Designing a nanobody against the glycyl-tRNA synthetase alpha subunit

The target is a sequence from the alpha subunit of gammaproteobacterial glycyl-tRNA synthetase. All structures and effects described here come from computation rather than experiment.

Target sequence: MALTDNPEVNALIDRLCAEGCTVVQEYILALESGTEHPAYAHLDTAGRRLLLAELRAIMAVYESQG

Starting nanobody: QVQLVESGGGSVQAGGSLRLSCVASGDTLKLFYMGWFRQAPGKEREGVAALFLIRGSPYYADSVKGRFTVSLDNAKNTVYLQMNSLKPEDTALYYCAADKLFEGSALDPEKYDYWGQGTQVTVSA

Computed backbone of the complex, before any changes:
């Protein structure tokens, strides 16, 4: 699976995926609602869109296998 | 439904290296994590290293970072643990494990459903 071009986003995705699908889904919901969160507070709008897109892609693989 | 077979254990002097292998067979298409765990006598089983298979992301216990490397050969359904700079405290029975649920921490043994029988690693001073 390809990494994004943003090293900070890649590192955050890896940390969240270590915690499992519930944590990943919680972050998806926060990003979708526009909720500020310390974990991605340092990301600009483009970084947050990239993060959301990648987390959604991971959950789509998980859901298709379930 | 998933069978895991470890190999590569043995005895080595401190500072030495070993490479463990874990061959997965059976219904392997839906695995989310594969990992290595260890249990020393009188201690609880602990996570050593794991791979999140969707991204290929490795995770390591603090005690082994910089010394151990986990990797995957997809063509052989085989996960490796390269162990360098071994210490006597690395002596343990090492287990391969796999998880289909993506529901917990990558290094938490209670979240893994499939286990091998273990391979012994002994590191002498």
């Amino acid at each position: 699976m390809a990494l994004t071009d943003n090293p900070e986003v890649n590192a955050l995705i890896d940390r969240l995926c270590a915690e499992g699908c519930t944590v990943v889904q919680e972050y998806i919901l926060a990003l979708e609602s526009g909720t500020e969160h310390p974990a991605y507070a340092h990301l600009d709008t483009a970084g947050r869109r990239l993060l959301l897109a990648e987390l959604r892609a991971i959950m789509a693989v998980y859901e298709s296998q379930g | 439904q998933v069978q895991l077979v470890e190999s590569g254990g043995g005895s080595v002097q401190a500072g030495g290296s070993l490479r463990l292998s874990c061959v997965a067979s059976g219904d392997t298409l839906k695995l989310f994590y594969m990992g290595w765990f260890r249990q020393a006598p009188g201690k609880e089983r602990e996570g050593v290293a794991a791979l999140f298979l969707i991204r290929g992301s490795p995770y390591y216990a603090d005690s082994v970072k910089g010394r151990f490397t986990v990797s995957l050969d997809n063509a052989k359904n085989t996960v490796y643990l390269q162990m360098n700079s071994l210490k006597p405290e690395d002596t343990a029975l090492y287990y391969c494990a796999a998880d289909k649920l993506f529901e917990g921490s990558a290094l938490d043994p209670e979240k893994y459903d499939y286990w091998g029988q273990g391979t012994q690693v002994t590191v002498s001073a």

Numbering runs sequentially along each chain, without an antibody scheme. The nanobody starts against a largely helical surface. Its CDR1 reaches target C17, Y62 and Q65, while CDR2 lies along target I13, D14, C17, A18, I58 and V61. CDR3 meets target C17, A18, G20, C21, I58 and Y62. Every substitution is in the binder, and each candidate is built from and compared with the running best.

Candidate 1. What follows from F to W at position 32 in CDR1, together with D to S at position 99 in CDR3? Result: The pair is predicted to stabilize the complex and is carried forward. F32 rests on target Y62 and Q65; the larger W32 also reaches I58 and V61 and hydrogen-bonds to Q65. Binder E103 gains target C21, while binder K30 loses its bond to Q65 and F52 leaves I58. Position 99 has no lasting contact either way, so tryptophan is the likelier contributor, though neither substitution is isolated.

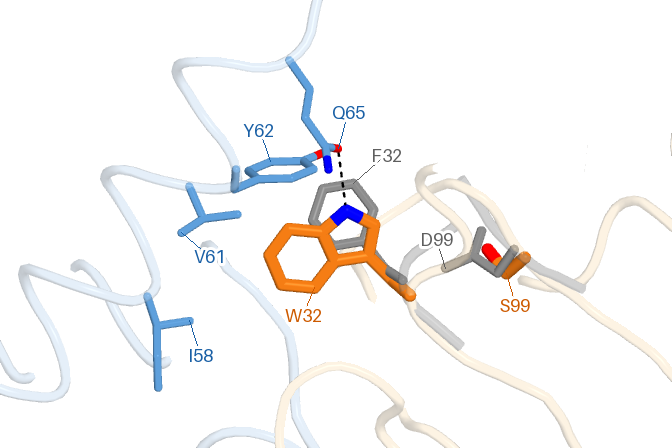
F to W at 32 and D to S at 99 near target I58, V61, Y62 and Q65, with old side chains gray, new ones orange and target residues blue. Dashes in these pictures mark polar contacts in a single prediction; the text counts only contacts that most of the models share.

Candidate 2. How does A to T at position 106 in CDR3 fare? Result: It is predicted to be beneficial and joins the running best. Both residues lie against target A18, but the backbone hydrogen bond to A18 passes from position 106 to binder S105, and binder E103 leaves target C21. Threonine may settle the loop more comfortably.

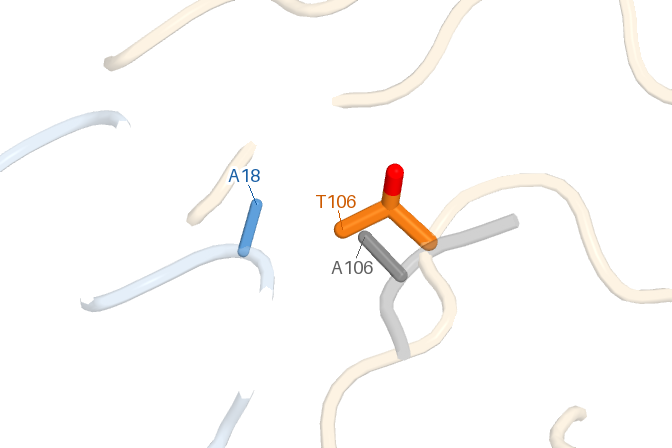
A to T at 106 beside target A18.

Candidate 3. What about W to F at position 32, with E to I at position 103 in CDR3? Result: Together they are predicted to be strongly deleterious. F32 gives up target I58, V61 and the Q65 hydrogen bond, although binder F52, I54 and R55 now meet I58. Either residue at 103 only grazes target E19 and G20. Losing tryptophan is the plausible cause, but isoleucine may share the blame.

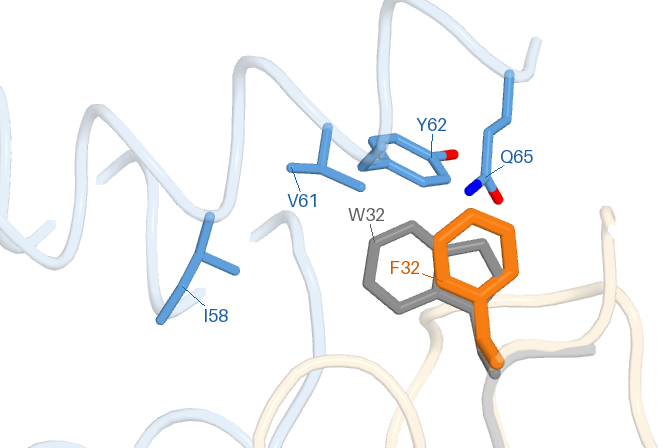
W to F at 32 near target I58, V61, Y62 and Q65.

Candidate 4. What does Y to F at position 59 in CDR2 do? Result: The substitution is predicted to destabilize the complex. Y59 touches target D14 and A18 and hydrogen-bonds to the D14 backbone. F59 retains only A18, suggesting that the hydroxyl secures the ring against the helix.

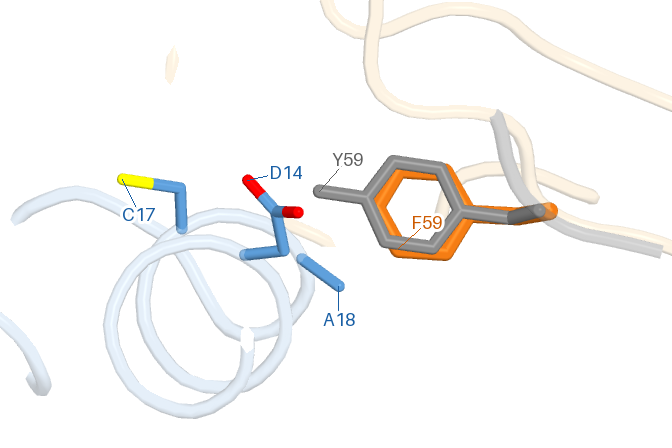
Y to F at 59 near target D14, C17 and A18.

Candidate 5. What happens with W to Y at position 32 and F to Y at position 102 in CDR3? Result: This pair is predicted to be highly deleterious, and no reliable binding arrangement emerges. In the running best, F102 nestles among target C17, G20, C21, I58 and Y62, with a backbone hydrogen bond to C21. A hydroxyl may fit poorly in that nonpolar patch, or Y32 may cover too little surface; the effects cannot be separated.

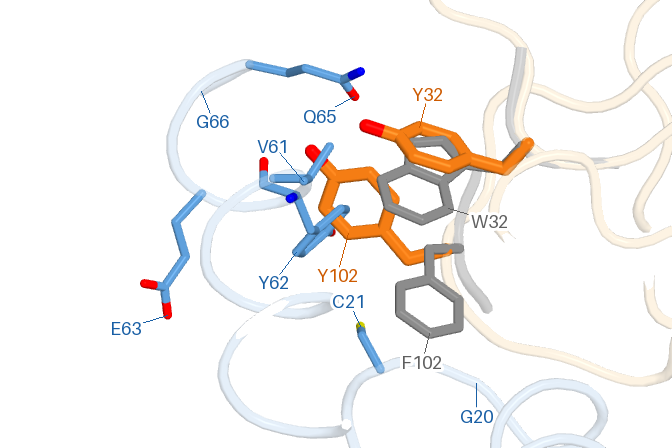
F to Y at 102 and W to Y at 32, overlaid on the earlier pose near target G20, C21, V61, Y62 and Q65.

Candidate 6. How does Y to H at position 33 in CDR1 compare? Result: Histidine is predicted to destabilize the complex greatly. Y33 hydrogen-bonds to the backbone of target C17, whereas the shorter H33 only touches A18. Binder W32 also loses target V61 and Q65, while binder K30 picks up Y62, E63 and Q65. Tyrosine's reach probably helps position the whole loop.

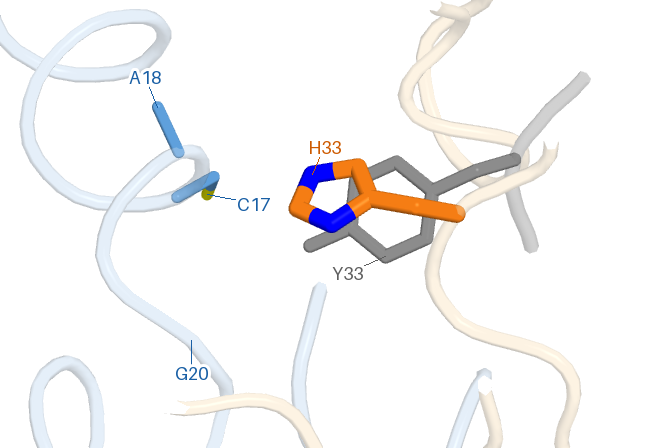
Y to H at 33 near target C17, A18 and G20.

Candidate 7. What comes of F to V at position 102? Result: This is predicted to be severely deleterious, leaving the placement of the binder uncertain. Valine is hydrophobic but probably too short to span target C17, C21, I58 and Y62 as the ring does.

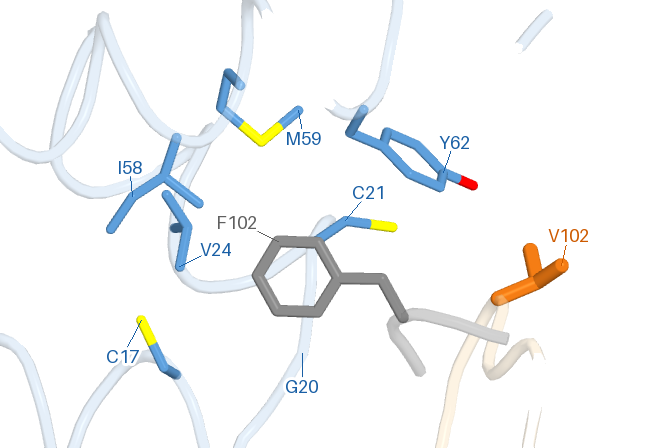
F to V at 102, overlaid on the earlier pose near target C17, G20, C21, I58 and Y62.

Candidate 8. And L to R at position 101 in CDR3? Result: Arginine is predicted to be beneficial, so this becomes the running best. Neither side chain touches the target consistently, and the contacts do not explain the gain.

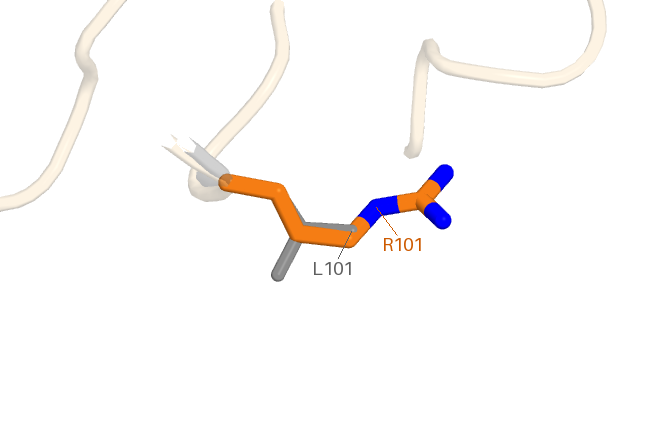
L to R at 101, with no target residue near enough to draw.

Candidate 9. What is the effect of S to G at position 105 in CDR3? Result: Glycine is predicted to stabilize the complex and is kept. The backbone hydrogen bond to target A18 persists, since it needs no side chain. Glycine may ease the loop's turn, but the unchanged contacts offer no explanation.

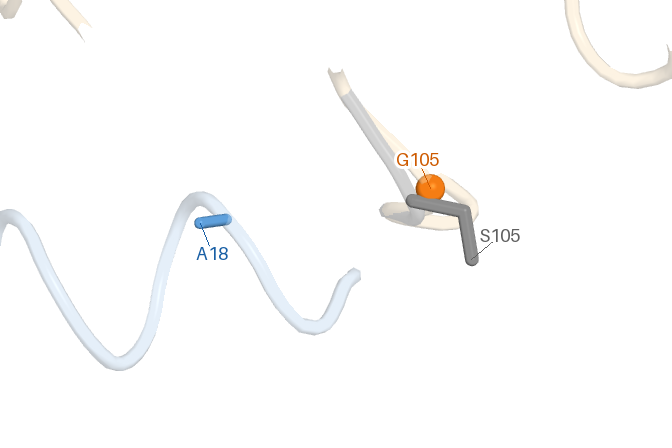
S to G at 105 beside target A18.

Candidate 10. How do E to F at position 103 and T to I at position 106 perform together? Result: The combination is predicted to be deleterious. F103 reaches target C21, where E103 only brushes E19 and G20, and I106 stays on A18. Binder K30 also gains target Q65, and W32 regains I58, which has slipped away in the running best. These additions do not account for the decline, and neither substitution can be singled out.

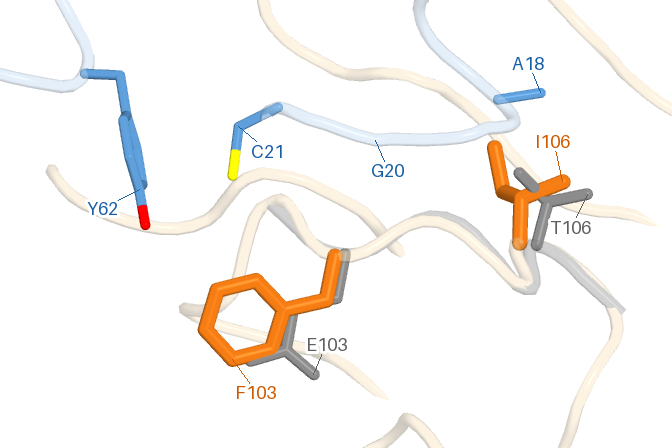
E to F at 103 and T to I at 106 near target A18, G20, C21 and Y62.

Candidate 11. What does S to A at position 57 in CDR2 bring? Result: It is predicted to be neutral, and the running best keeps serine. Alanine still touches target D14 but cannot form serine's hydrogen bond to it, so that bond appears dispensable.

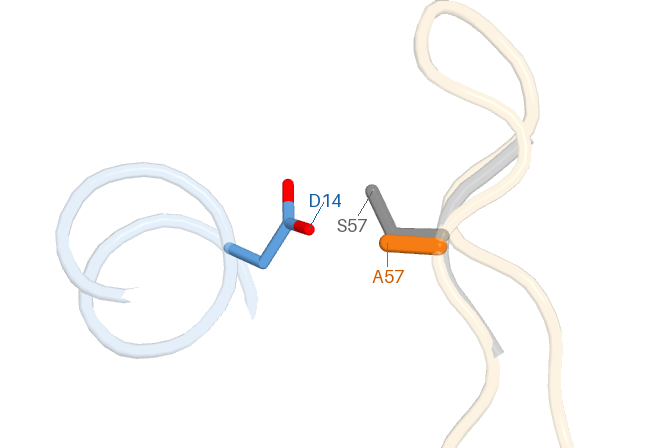
S to A at 57 beside target D14.

Candidate 12. How does R to K at position 55 in CDR2 turn out? Result: Lysine is predicted to destabilize the complex. R55 lies against target M1 and I13 and forms a salt bridge with D14. K55 keeps only I13, and binder I54 loses target V61. Positive charge alone seems insufficient without arginine's longer reach and broad tip.

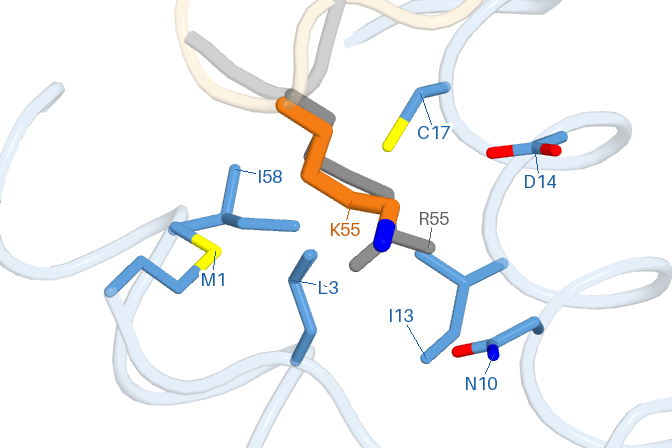
R to K at 55 near target M1, I13 and D14.

Candidate 13. What about F to S at position 102? Result: Serine is predicted to be strongly deleterious, with no dependable model of the complex. Small and polar, it presumably leaves the patch around target C21, I58 and Y62 unfilled. With valine's result, this points to a need for nonpolar bulk.

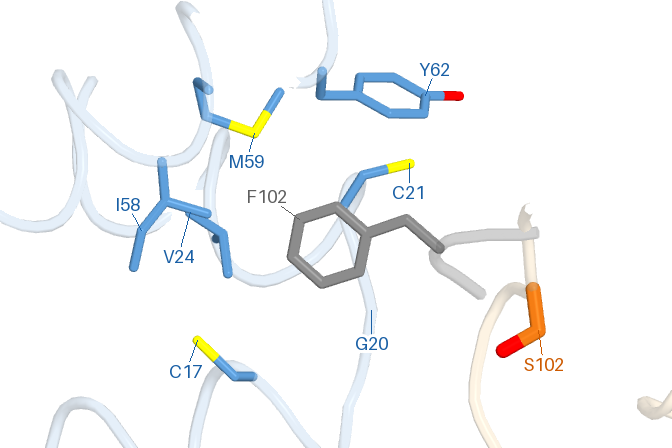
F to S at 102, overlaid on the earlier pose near target C17, G20, C21, I58 and Y62.

Candidate 14. What follows from R to H at position 55? Result: The substitution is predicted to be deleterious. H55 touches target M1, L3 and I58 but gives up I13 and the D14 salt bridge, and binder I54 again loses target V61. Short and mostly uncharged, histidine seems a poor partner for the aspartate.

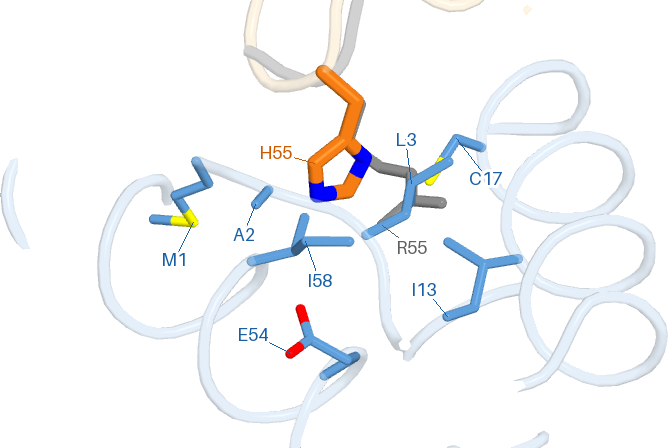
R to H at 55 near target M1, L3, I13 and I58.

Candidate 15. How does S to M at position 57 fare? Result: Methionine is predicted to destabilize the complex, even though binder W32 gains target I58. M57 stays against target D14 without the hydrogen bond. Because alanine loses that bond harmlessly, the likelier problem is nonpolar bulk beside a charged residue.

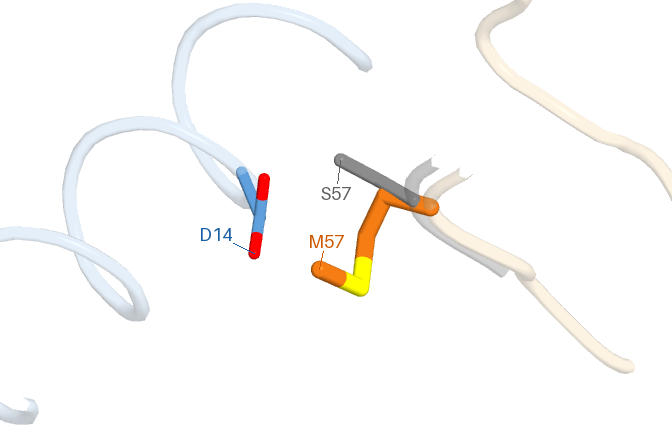
S to M at 57 beside target D14.

Candidate 16. What does R to I at position 55 do? Result: Isoleucine is predicted to destabilize the complex severely. It touches only target L3, abandoning M1, I13 and D14, while binder I54 loses target V61. Every replacement tried here forfeits the salt bridge, and this short, nonpolar one appears least able to compensate.

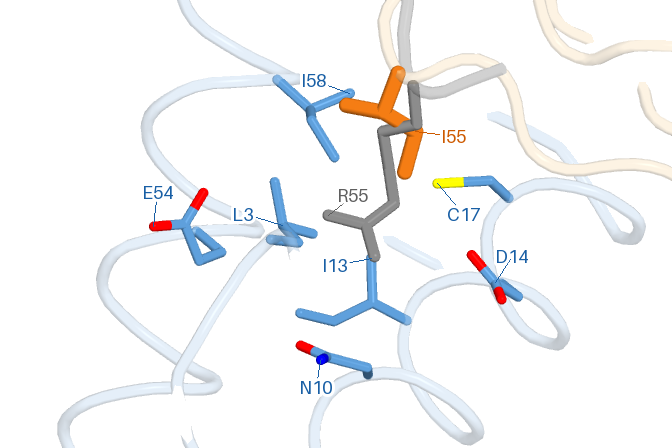
R to I at 55 near target L3, I13 and D14.

The best design overall is candidate 9, carrying W32, S99, R101, G105 and T106. Its interface is modelled with confidence, and it is predicted to stabilize the complex greatly relative to the start.

Final nanobody: QVQLVESGGGSVQAGGSLRLSCVASGDTLKLWYMGWFRQAPGKEREGVAALFLIRGSPYYADSVKGRFTVSLDNAKNTVYLQMNSLKPEDTALYYCAASKRFEGGTLDPEKYDYWGQGTQVTVSA

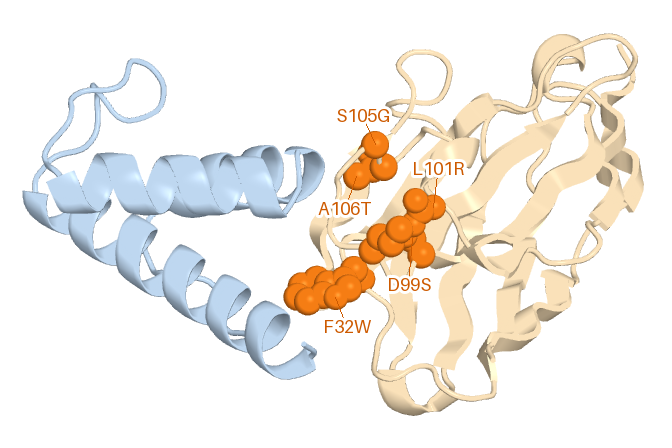
The whole final complex, with the target pale blue, the binder pale orange and side chains that differ from the start as orange spheres.

The predictions favor a large nonpolar ring at binder position 102, with phenylalanine covering the patch formed by target C17, G20, C21, I58 and Y62. They favor tyrosines at 33 and 59 to hydrogen-bond with the backbone of target C17 and D14, and arginine at 55 to pair with the D14 side chain. Tryptophan at 32 appears to suit target V61, Y62 and Q65, although it is never changed alone. Near target A18, the preference is for glycine at 105 and threonine at 106, while arginine at 101 helps for unclear reasons.

The predictions argue against shrinking F102, shortening Y33, removing the Y59 hydroxyl or replacing R55, even with lysine. Position 57 accepts serine or alanine, but bulk there is best avoided.